The binder, a nanobody, covered a largely helical surface of a VapC family toxin from Cyanophyceae, part of a type II toxin-antitoxin system. Aromatic side chains lay there beside acidic and polar ones.

Target sequence: MSHKKAYIDSGVLITAFQGIQSASIKAYQILNDENRQFASSRFVQLEVLPKATFNKQQEEIEFYETFFLAVNYWATDLEKIIQNAHEIAGTYGLAAMDALHVAAALQIRPLA

Starting nanobody: EVQLVESGGGLVQAGGSLRLSCVASGIEGELLYMAWYRQPPGNERDWVATILGRFTGYADSVKGRFTVSRDNAKNTLYLQMNSLEPEDTATYYCWDYQNKIWGQGTLVTVSS

Structure prediction before any mutation:
């Protein structure tokens, strides 16, 4: 019972790929933690892959794709995520993508 | 100064095996985020395999035949290549995501 679900947002992935400063060390520590199982959503894919593709950063694309292959839990009920994000953003004053990530993370639950 | 040196390339008959090594020097810490790429003669550099800490990813063309691994005690990244095909002929390069550096390459030639 030592595994924690962690929703990994685009900021963690981007910082890890940058690979240059003390900030990337923290991102690597999160990604390398053997006690975590990773969760993600298509919203994270949308944030990181199209920009890397447009900028022709093939190594960056493969970094993100390798992470996505390792994701254990996908938040897949997109209609419910969007619905909940409206409520979350309205309640806490979050920007749209932040609210989507929070709603996606809340959809992810540990299974006993 | 970080440097990557590949070795283990050579001539092998189709169906054969080779093990490539990539030795890193000037690194403080572990080789956590690394990849193998290859450049066939007259062609662009293609992704082969990525290791991200405890996770691995492979291109479809090599999945099941190639295995990427790491020996942190020796600061060495490996690529075990089995069931080699003439289409695997290329110069193989290692890539360090953290330092954004390429090795010099090692030539693999697979004869029919």
């Amino acid at each position: 019972m030592s595994h924690k679900k962690a929703y990994i947002d685009s900021g963690v992935l981007i910082t890890a790929f940058q690979g240059i400063q003390s900030a990337s060390i923290k991102a690597y520590q999160i990604l390398n933690d053997e006690n975590r199982q990773f969760a993600s959503s298509r919203f994270v894919q949308l944030e990181v892959l199209p920009k890397a593709t447009f900028n022709k950063q093939q190594e960056e694309i493969e970094f993100y794709e390798t992470f996505f292959l390792a994701v254990n839990y996908w938040a897949t009920d997109l209609e419910k995520i969007i619905q909940n994000a409206h409520e979350i953003a309205g309640t806490y004053g979050l920007a749209a993508m932040d609210a989507l990530h929070v709603a996606a993370a809340l959809q992810i639950r540990p299974l006993a | 100064e970080v440097q990557l040196v590949e070795s283990g390339g050579g001539l092998v008959q189709a169906g054969g095996s080779l093990r490539l090594s990539c030795v890193a020097s000037g690194i403080e810490g572990e080789l956590l985020y690394m990849a193998w790429y290859r450049q066939p003669p007259g062609n662009e550099r293609d992704w082969v395999a990525t290791i991200l800490g405890r996770f691995t990813g492979y291109a479809d063309s090599v999945k099941g035949r190639f295995t990427v691994s790491r020996d942190n005690a020796k600061n060495t990244l490996y690529l075990q290549m089995n069931s080699l095909e003439p289409e695997d002929t290329a110069t193989y390069y290692c890539w360090d995501y953290q330092n954004k550096i390429w090795g010099q390459g090692t030539l693999v030639t697979v004869s029919s």

The structures were models, and every gain or loss in binding was a computational prediction that no experiment checked. Numbering is sequential along each chain and follows no antibody scheme. Each trial made swaps in the nanobody and was compared with the parent sequence, the best design up to that point.

## Trial 1

Y33I+F55L+T56P+Y97H touched all three CDR loops. Tyr33 (CDR1) had packed against target Tyr28 and Phe63, and Tyr97 (CDR3) against target Phe17, Glu59 and Phe63. In CDR2, Phe55 had met target Phe38 and Ala70, while Thr56 grazed Thr66. The predicted effect was negative, with no reliable pose. Lost aromatic packing may have contributed.

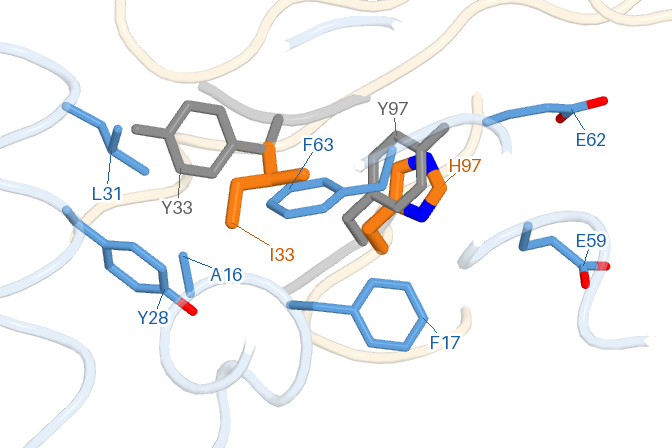
Y97H and Y33I near target Phe17, Tyr28 and Phe63, with old side chains gray, new ones orange and target residues blue. Only one of the repeated predictions is pictured each time, with dashes for its possible hydrogen bonds; a bond that most other predictions lack is treated as absent in the text.

## Trial 2

Y33M+Y97E+Q98Y+K100H replaced both tyrosines and two more CDR3 residues: Gln98, against target Tyr28, and Lys100, hydrogen-bonded to the target backbone at Phe17 and Gln18. The swaps were predicted to impair binding and left the pose uncertain. Glu97 might have repelled target Glu59.

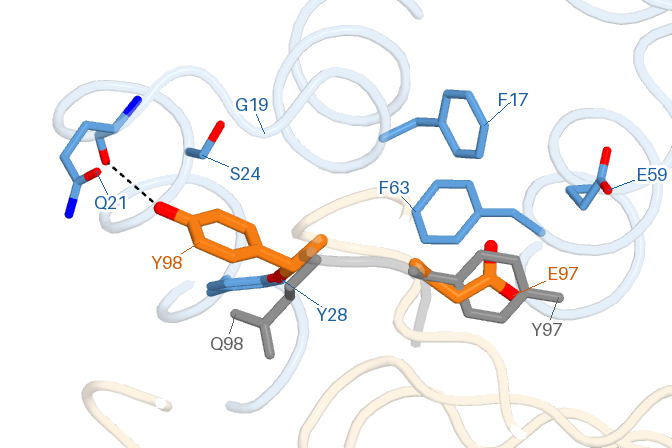
Q98Y and Y97E near target Phe17, Tyr28 and Glu59.

## Trial 3

Y33I+Y97W changed only the tyrosines sharing target Phe63. Predicted binding fell, and no dependable complex emerged. Tryptophan may have been too bulky, or isoleucine a poor substitute for a flat ring.

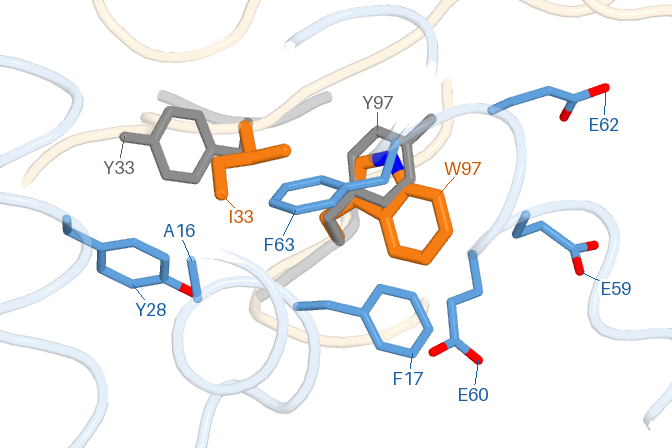
Y97W and Y33I near target Phe17, Tyr28 and Phe63.

## Trial 4

L52V+R54Q+F55I+Q98S shortened four side chains. In CDR2, Leu52 had rested on target Phe63, Thr66 and Phe67, and Arg54 had hydrogen-bonded to the target backbone at Asp33 and Arg36. The predicted effect was negative. Without a credible pose, no single swap could be blamed.

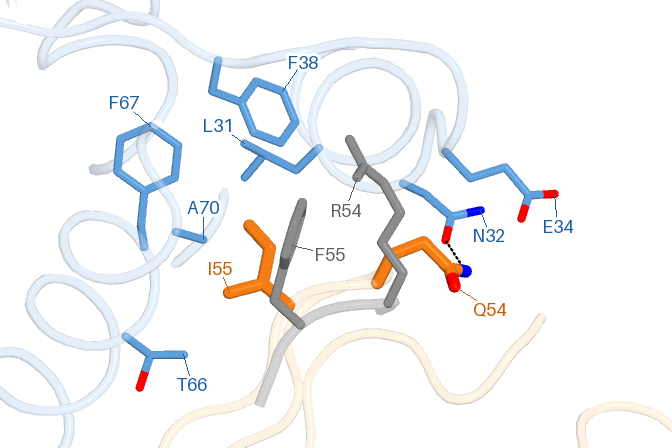
R54Q and F55I near target Glu34, Phe38 and Ala70.

## Trial 5

Y33W+Y97K enlarged the ring beside target Tyr28 and put a charge near target Glu59. This pair was predicted to impair binding, and its placement was unresolved. Any attraction to Glu59 perhaps failed to repay the lost packing on the target's phenylalanines.

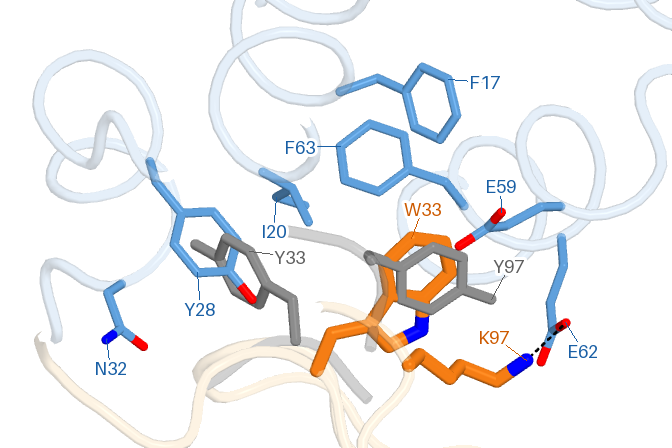
Y33W and Y97K near target Tyr28, Glu59 and Phe63.

## Trial 6

R54E+Y97P+Q98K reversed the charge beside target Glu34 and changed CDR3 residues touching target Phe17 and Tyr28. The predicted effect was negative, without a settled pose. Glutamate would have faced an acidic loop, and proline could have distorted CDR3.

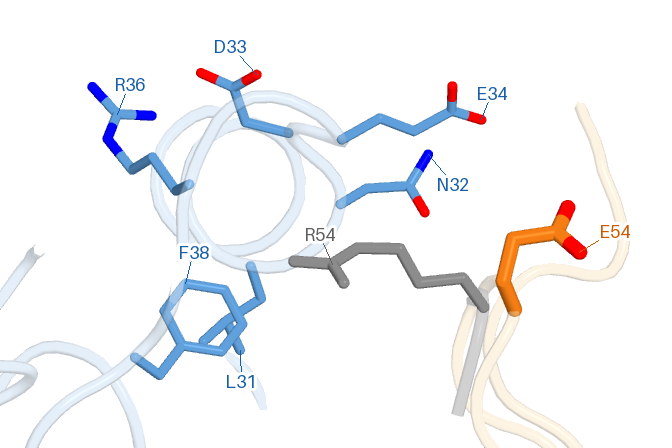
R54E, overlaid on the parent's pose, near target Asp33, Glu34 and Arg36.

## Trial 7

G53D+R54G+F55L rewrote a CDR2 stretch that brushed target Asn32 and packed on Glu34, Phe38 and Ala70. Binding was predicted to weaken, and no trustworthy pose resulted. Trading a positive charge for a negative one near Glu34 was a plausible cause.

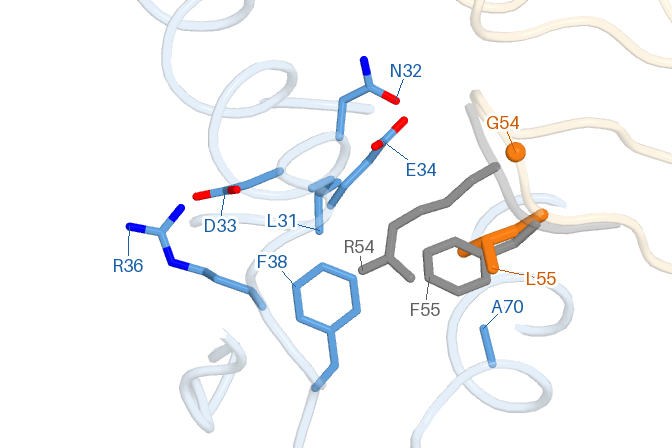
F55L and R54G, overlaid on the parent's pose, near target Glu34, Phe38 and Ala70.

## Trial 8

F55L+G57S changed the ring against target Phe38 and Ala70, and a CDR2 glycine that scarcely reached target Thr66. The pair was predicted to improve binding and became the parent sequence. Leu55 kept Ala70, and Ser57 packed against Thr66 and hydrogen-bonded to it, although binder Arg54 lost its bond to Asp33. The new hydroxyl pairing may have helped, but neither swap was tested alone.

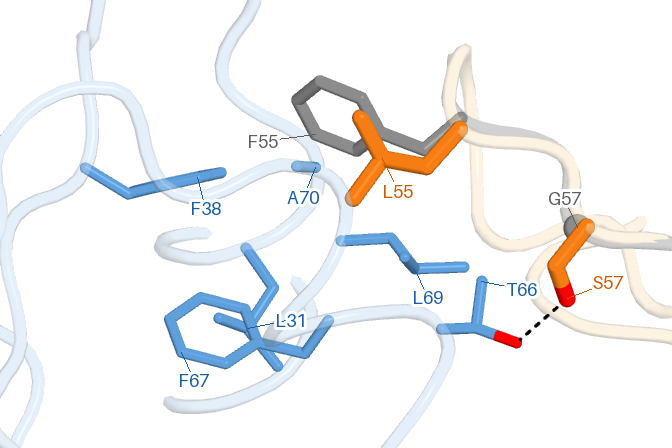
F55L and G57S near target Phe38, Thr66 and Ala70.

## Trial 9

S57G+K100G removed the side chains bonded to target Thr66 and the backbone around Phe17. The predicted effect was strongly negative, with no reliable pose. Gly57 had been tolerated in the starting design, casting suspicion on the loss of Lys100.

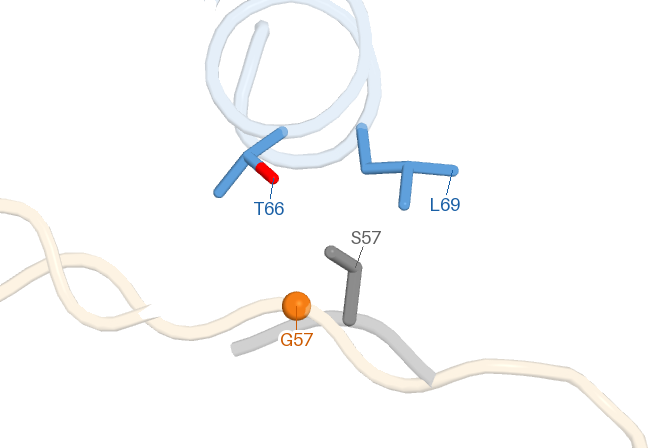
S57G near target Thr66 and Leu69.

## Trial 10

G29Y+E30P+Y33F altered two CDR1 residues without steady target contacts and removed the hydroxyl bonded to the backbone of target Tyr28. Predicted binding was about unchanged, so the parent sequence stayed. Tyr29 reached target Ile20, Pro30 made no lasting contact, and Phe33 packed on target Tyr28, Leu31 and Phe63. Added packing may have offset the missing bond.

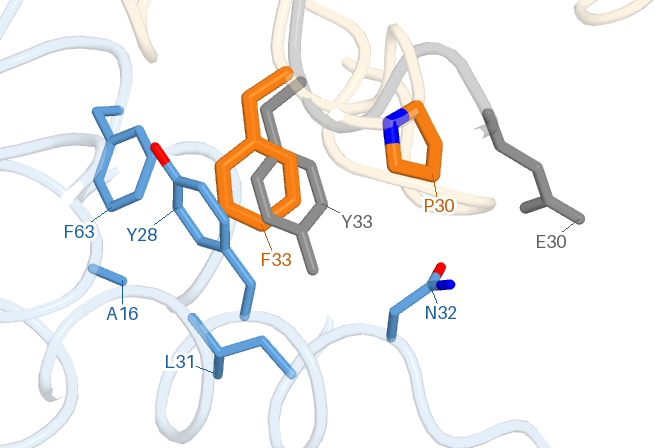
Y33F and E30P, with target Tyr28, Leu31 and Phe63.

## Trial 11

S57A+Y97K took away the hydroxyl facing target Thr66 and the ring against Phe17 and Phe63. The swaps were predicted to impair binding severely, leaving the complex undefined. As in trial 5, lysine probably replaced that ring poorly.

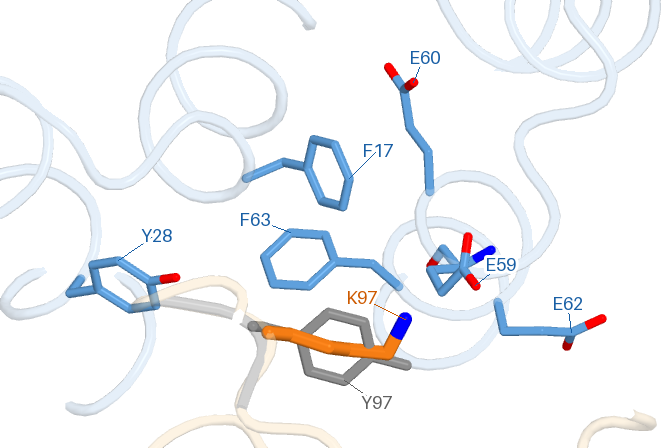
Y97K, overlaid on the parent's pose, near target Phe17, Glu59 and Phe63.

## Trial 12

E30S+R54D+W95R changed non-contacting Glu30, Arg54 against target Glu34, and Trp95 (CDR3) against target Glu59. A large negative effect was predicted, and no pose was convincing. Asp54 may have repelled Glu34, and losing Trp95 may have unsettled CDR3.

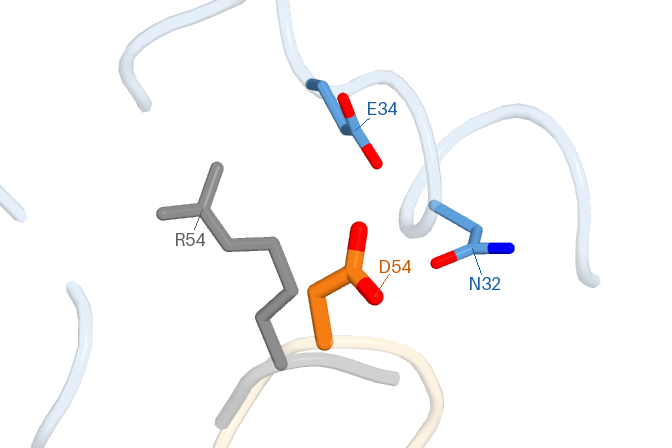
R54D near target Asn32 and Glu34.

## Trial 13

Y97R+Q98F replaced the CDR3 neighbours covering target Phe17, Glu59, Phe63 and Tyr28. Predicted binding dropped sharply, with no dependable pose. Like lysine, arginine may have been ill suited to the aromatic patch.

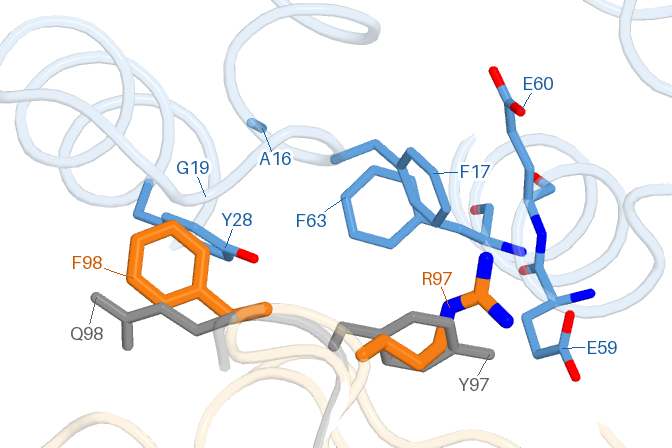
Y97R and Q98F, overlaid on the parent's pose, near target Phe17, Tyr28 and Glu59.

## Trial 14

L31P+L32Q+G53A+R54H changed two CDR1 leucines lacking steady contacts, the glycine skimming target Asn32 and the arginine on Glu34. The predicted effect was positive, and this became the parent sequence. Binder Gln32 and Tyr33 hydrogen-bonded to target Asn32, Tyr33 giving up its bond to Tyr28. Ala53 and His54 also packed against Asn32, while Pro31 stayed clear. Engaging this amide, which can both donate and accept hydrogen bonds, probably underlay the joint gain.

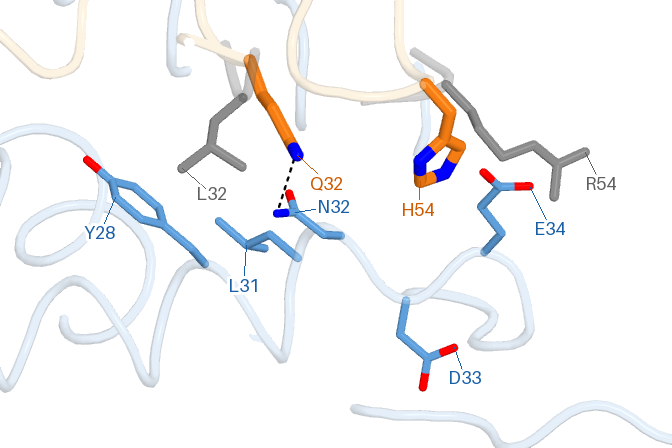
R54H and L32Q near target Asn32, Asp33 and Glu34.

## Trial 15

Y33F+Q98E removed the hydroxyl bonded to target Asn32 and made the glutamine against target Tyr28 acidic. Together they were predicted to impair binding. Phe33 packed on target Tyr28, Leu31 and Phe63, and Glu98 stayed on Tyr28. Binder residues 33 and 54 both lost Asn32 with no new bond in return, a possible explanation.

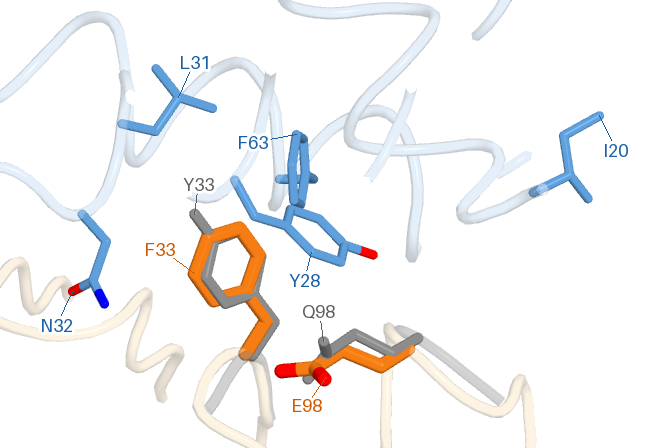
Y33F and Q98E near target Tyr28, Asn32 and Phe63.

## Trial 16

L52E+S57R+K100L replaced residues touching target Phe63, Thr66 and Phe17, respectively. The predicted effect was strongly negative and the pose indeterminate. Burying glutamate beside Phe63 could have been costly, and leucine could not supply lysine's hydrogen bond.

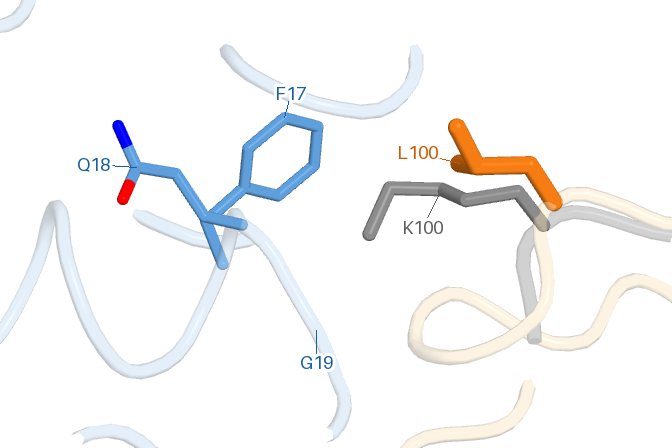
K100L, overlaid on the parent's pose, near target Phe17, Gln18 and Gly19.

## Trial 17

G29Y+Q98E changed a glycine with no steady contact and the glutamine on target Tyr28. This was predicted to impair binding greatly. Tyr29 found no stable partner, Glu98 remained on Tyr28, and binder His54 left target Asn32. These modest changes did not explain so large a loss.

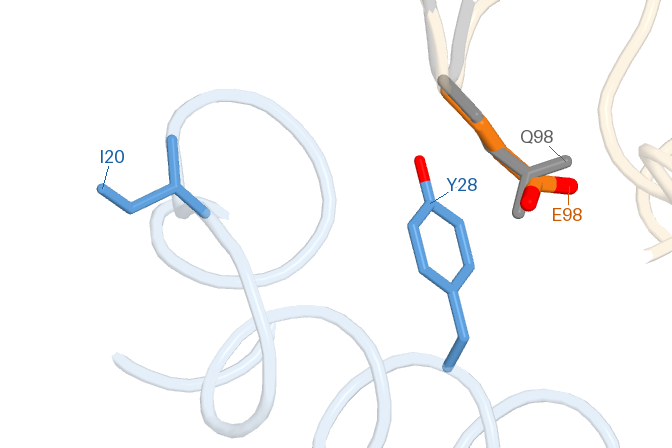
Q98E near target Ile20 and Tyr28.

## Trial 18

L52D+L55F+S57D+N99S changed the CDR2 residues on target Phe63, Ala70 and Thr66, plus non-contacting Asn99 in CDR3. The predicted effect was heavily negative, with no credible pose. The aspartates probably suited this largely nonpolar stretch poorly.

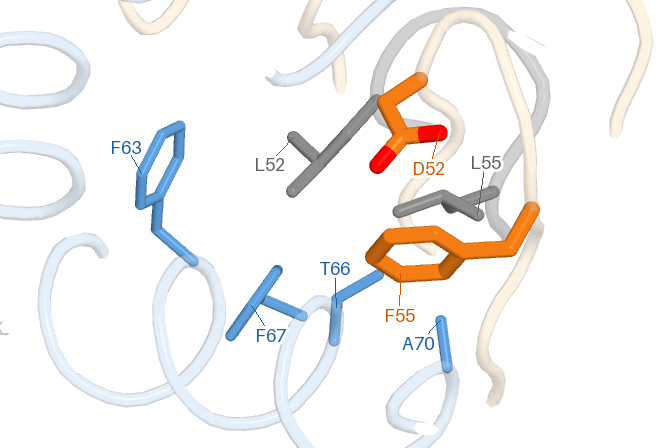
L52D and L55F, overlaid on the parent's pose, near target Phe63, Thr66 and Ala70.

## Trial 19

Y33F+L52T+Q98E changed the tyrosine bonded to target Asn32, the leucine on Phe63 and Thr66, and the glutamine on Tyr28. The swaps were predicted to improve binding greatly and were kept. Phe33 packed on target Tyr28, Phe63 and Thr66, Thr52 only grazed Thr66, and Glu98 hydrogen-bonded to Asn32. Framework Tyr37 and Arg45 reached target Gln58, while Ser57 left Thr66 and His54 left Asn32.

Only L52T separated this design from trial 15, so it made the difference in this background. The smaller side chain may have let the nanobody reseat itself.

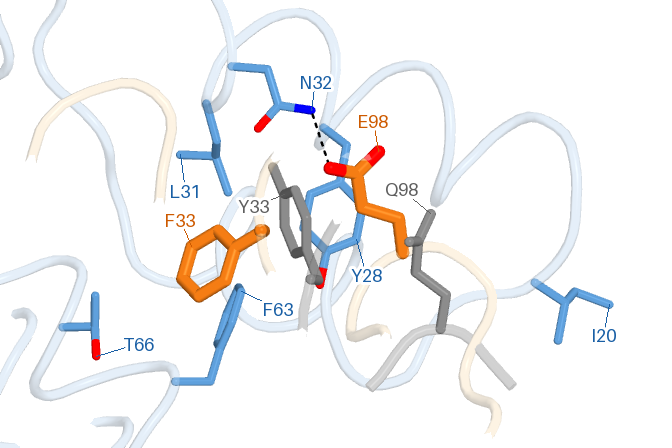
Y33F and Q98E near target Tyr28, Asn32, Phe63 and Thr66.

## The final design

Trial 19 gave the best design, predicted to bind far better than the start, with a confidently modelled interface. It carried L31P+L32Q+Y33F+L52T+G53A+R54H+F55L+G57S+Q98E.

Final sequence: EVQLVESGGGLVQAGGSLRLSCVASGIEGEPQFMAWYRQPPGNERDWVATITAHLTSYADSVKGRFTVSRDNAKNTLYLQMNSLEPEDTATYYCWDYENKIWGQGTLVTVSS

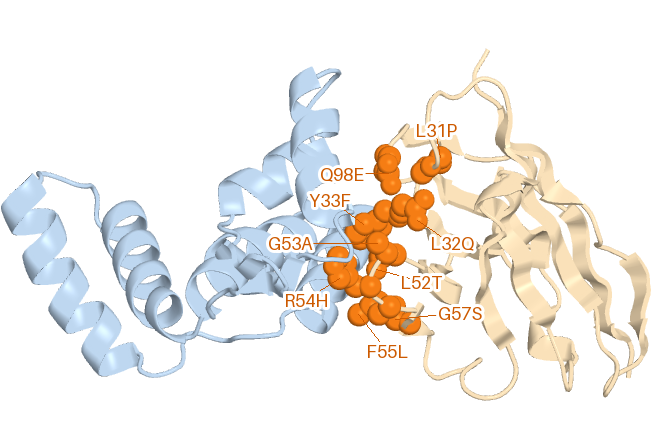
The final complex, target pale blue and binder pale orange, with side chains differing from the start as orange spheres.

## What the target wants

The predictions favored aromatic rings at binder positions 33 and 97, covering target Phe17, Tyr28 and Phe63. Around target Asn32 they favored polar Gln32 and Glu98 with a small Ala53, though Glu98 featured in a gain only alongside the small, neutral Thr52. His54 suited the backbone at target Asp33 and Arg36, Leu55 covered target Leu69 and Ala70, and Lys100 donated hydrogen bonds to target Ala16 and Ser24. Framework Tyr37, Arg45, Trp47 and Trp102 together held the helix bearing target Gln58, Glu59 and Glu62.

The predictions disfavored replacing Tyr97 or Lys100, putting a nonaromatic residue at 33, and placing acids at 52 or 54. These swaps always came with others, so each warning remained an inference.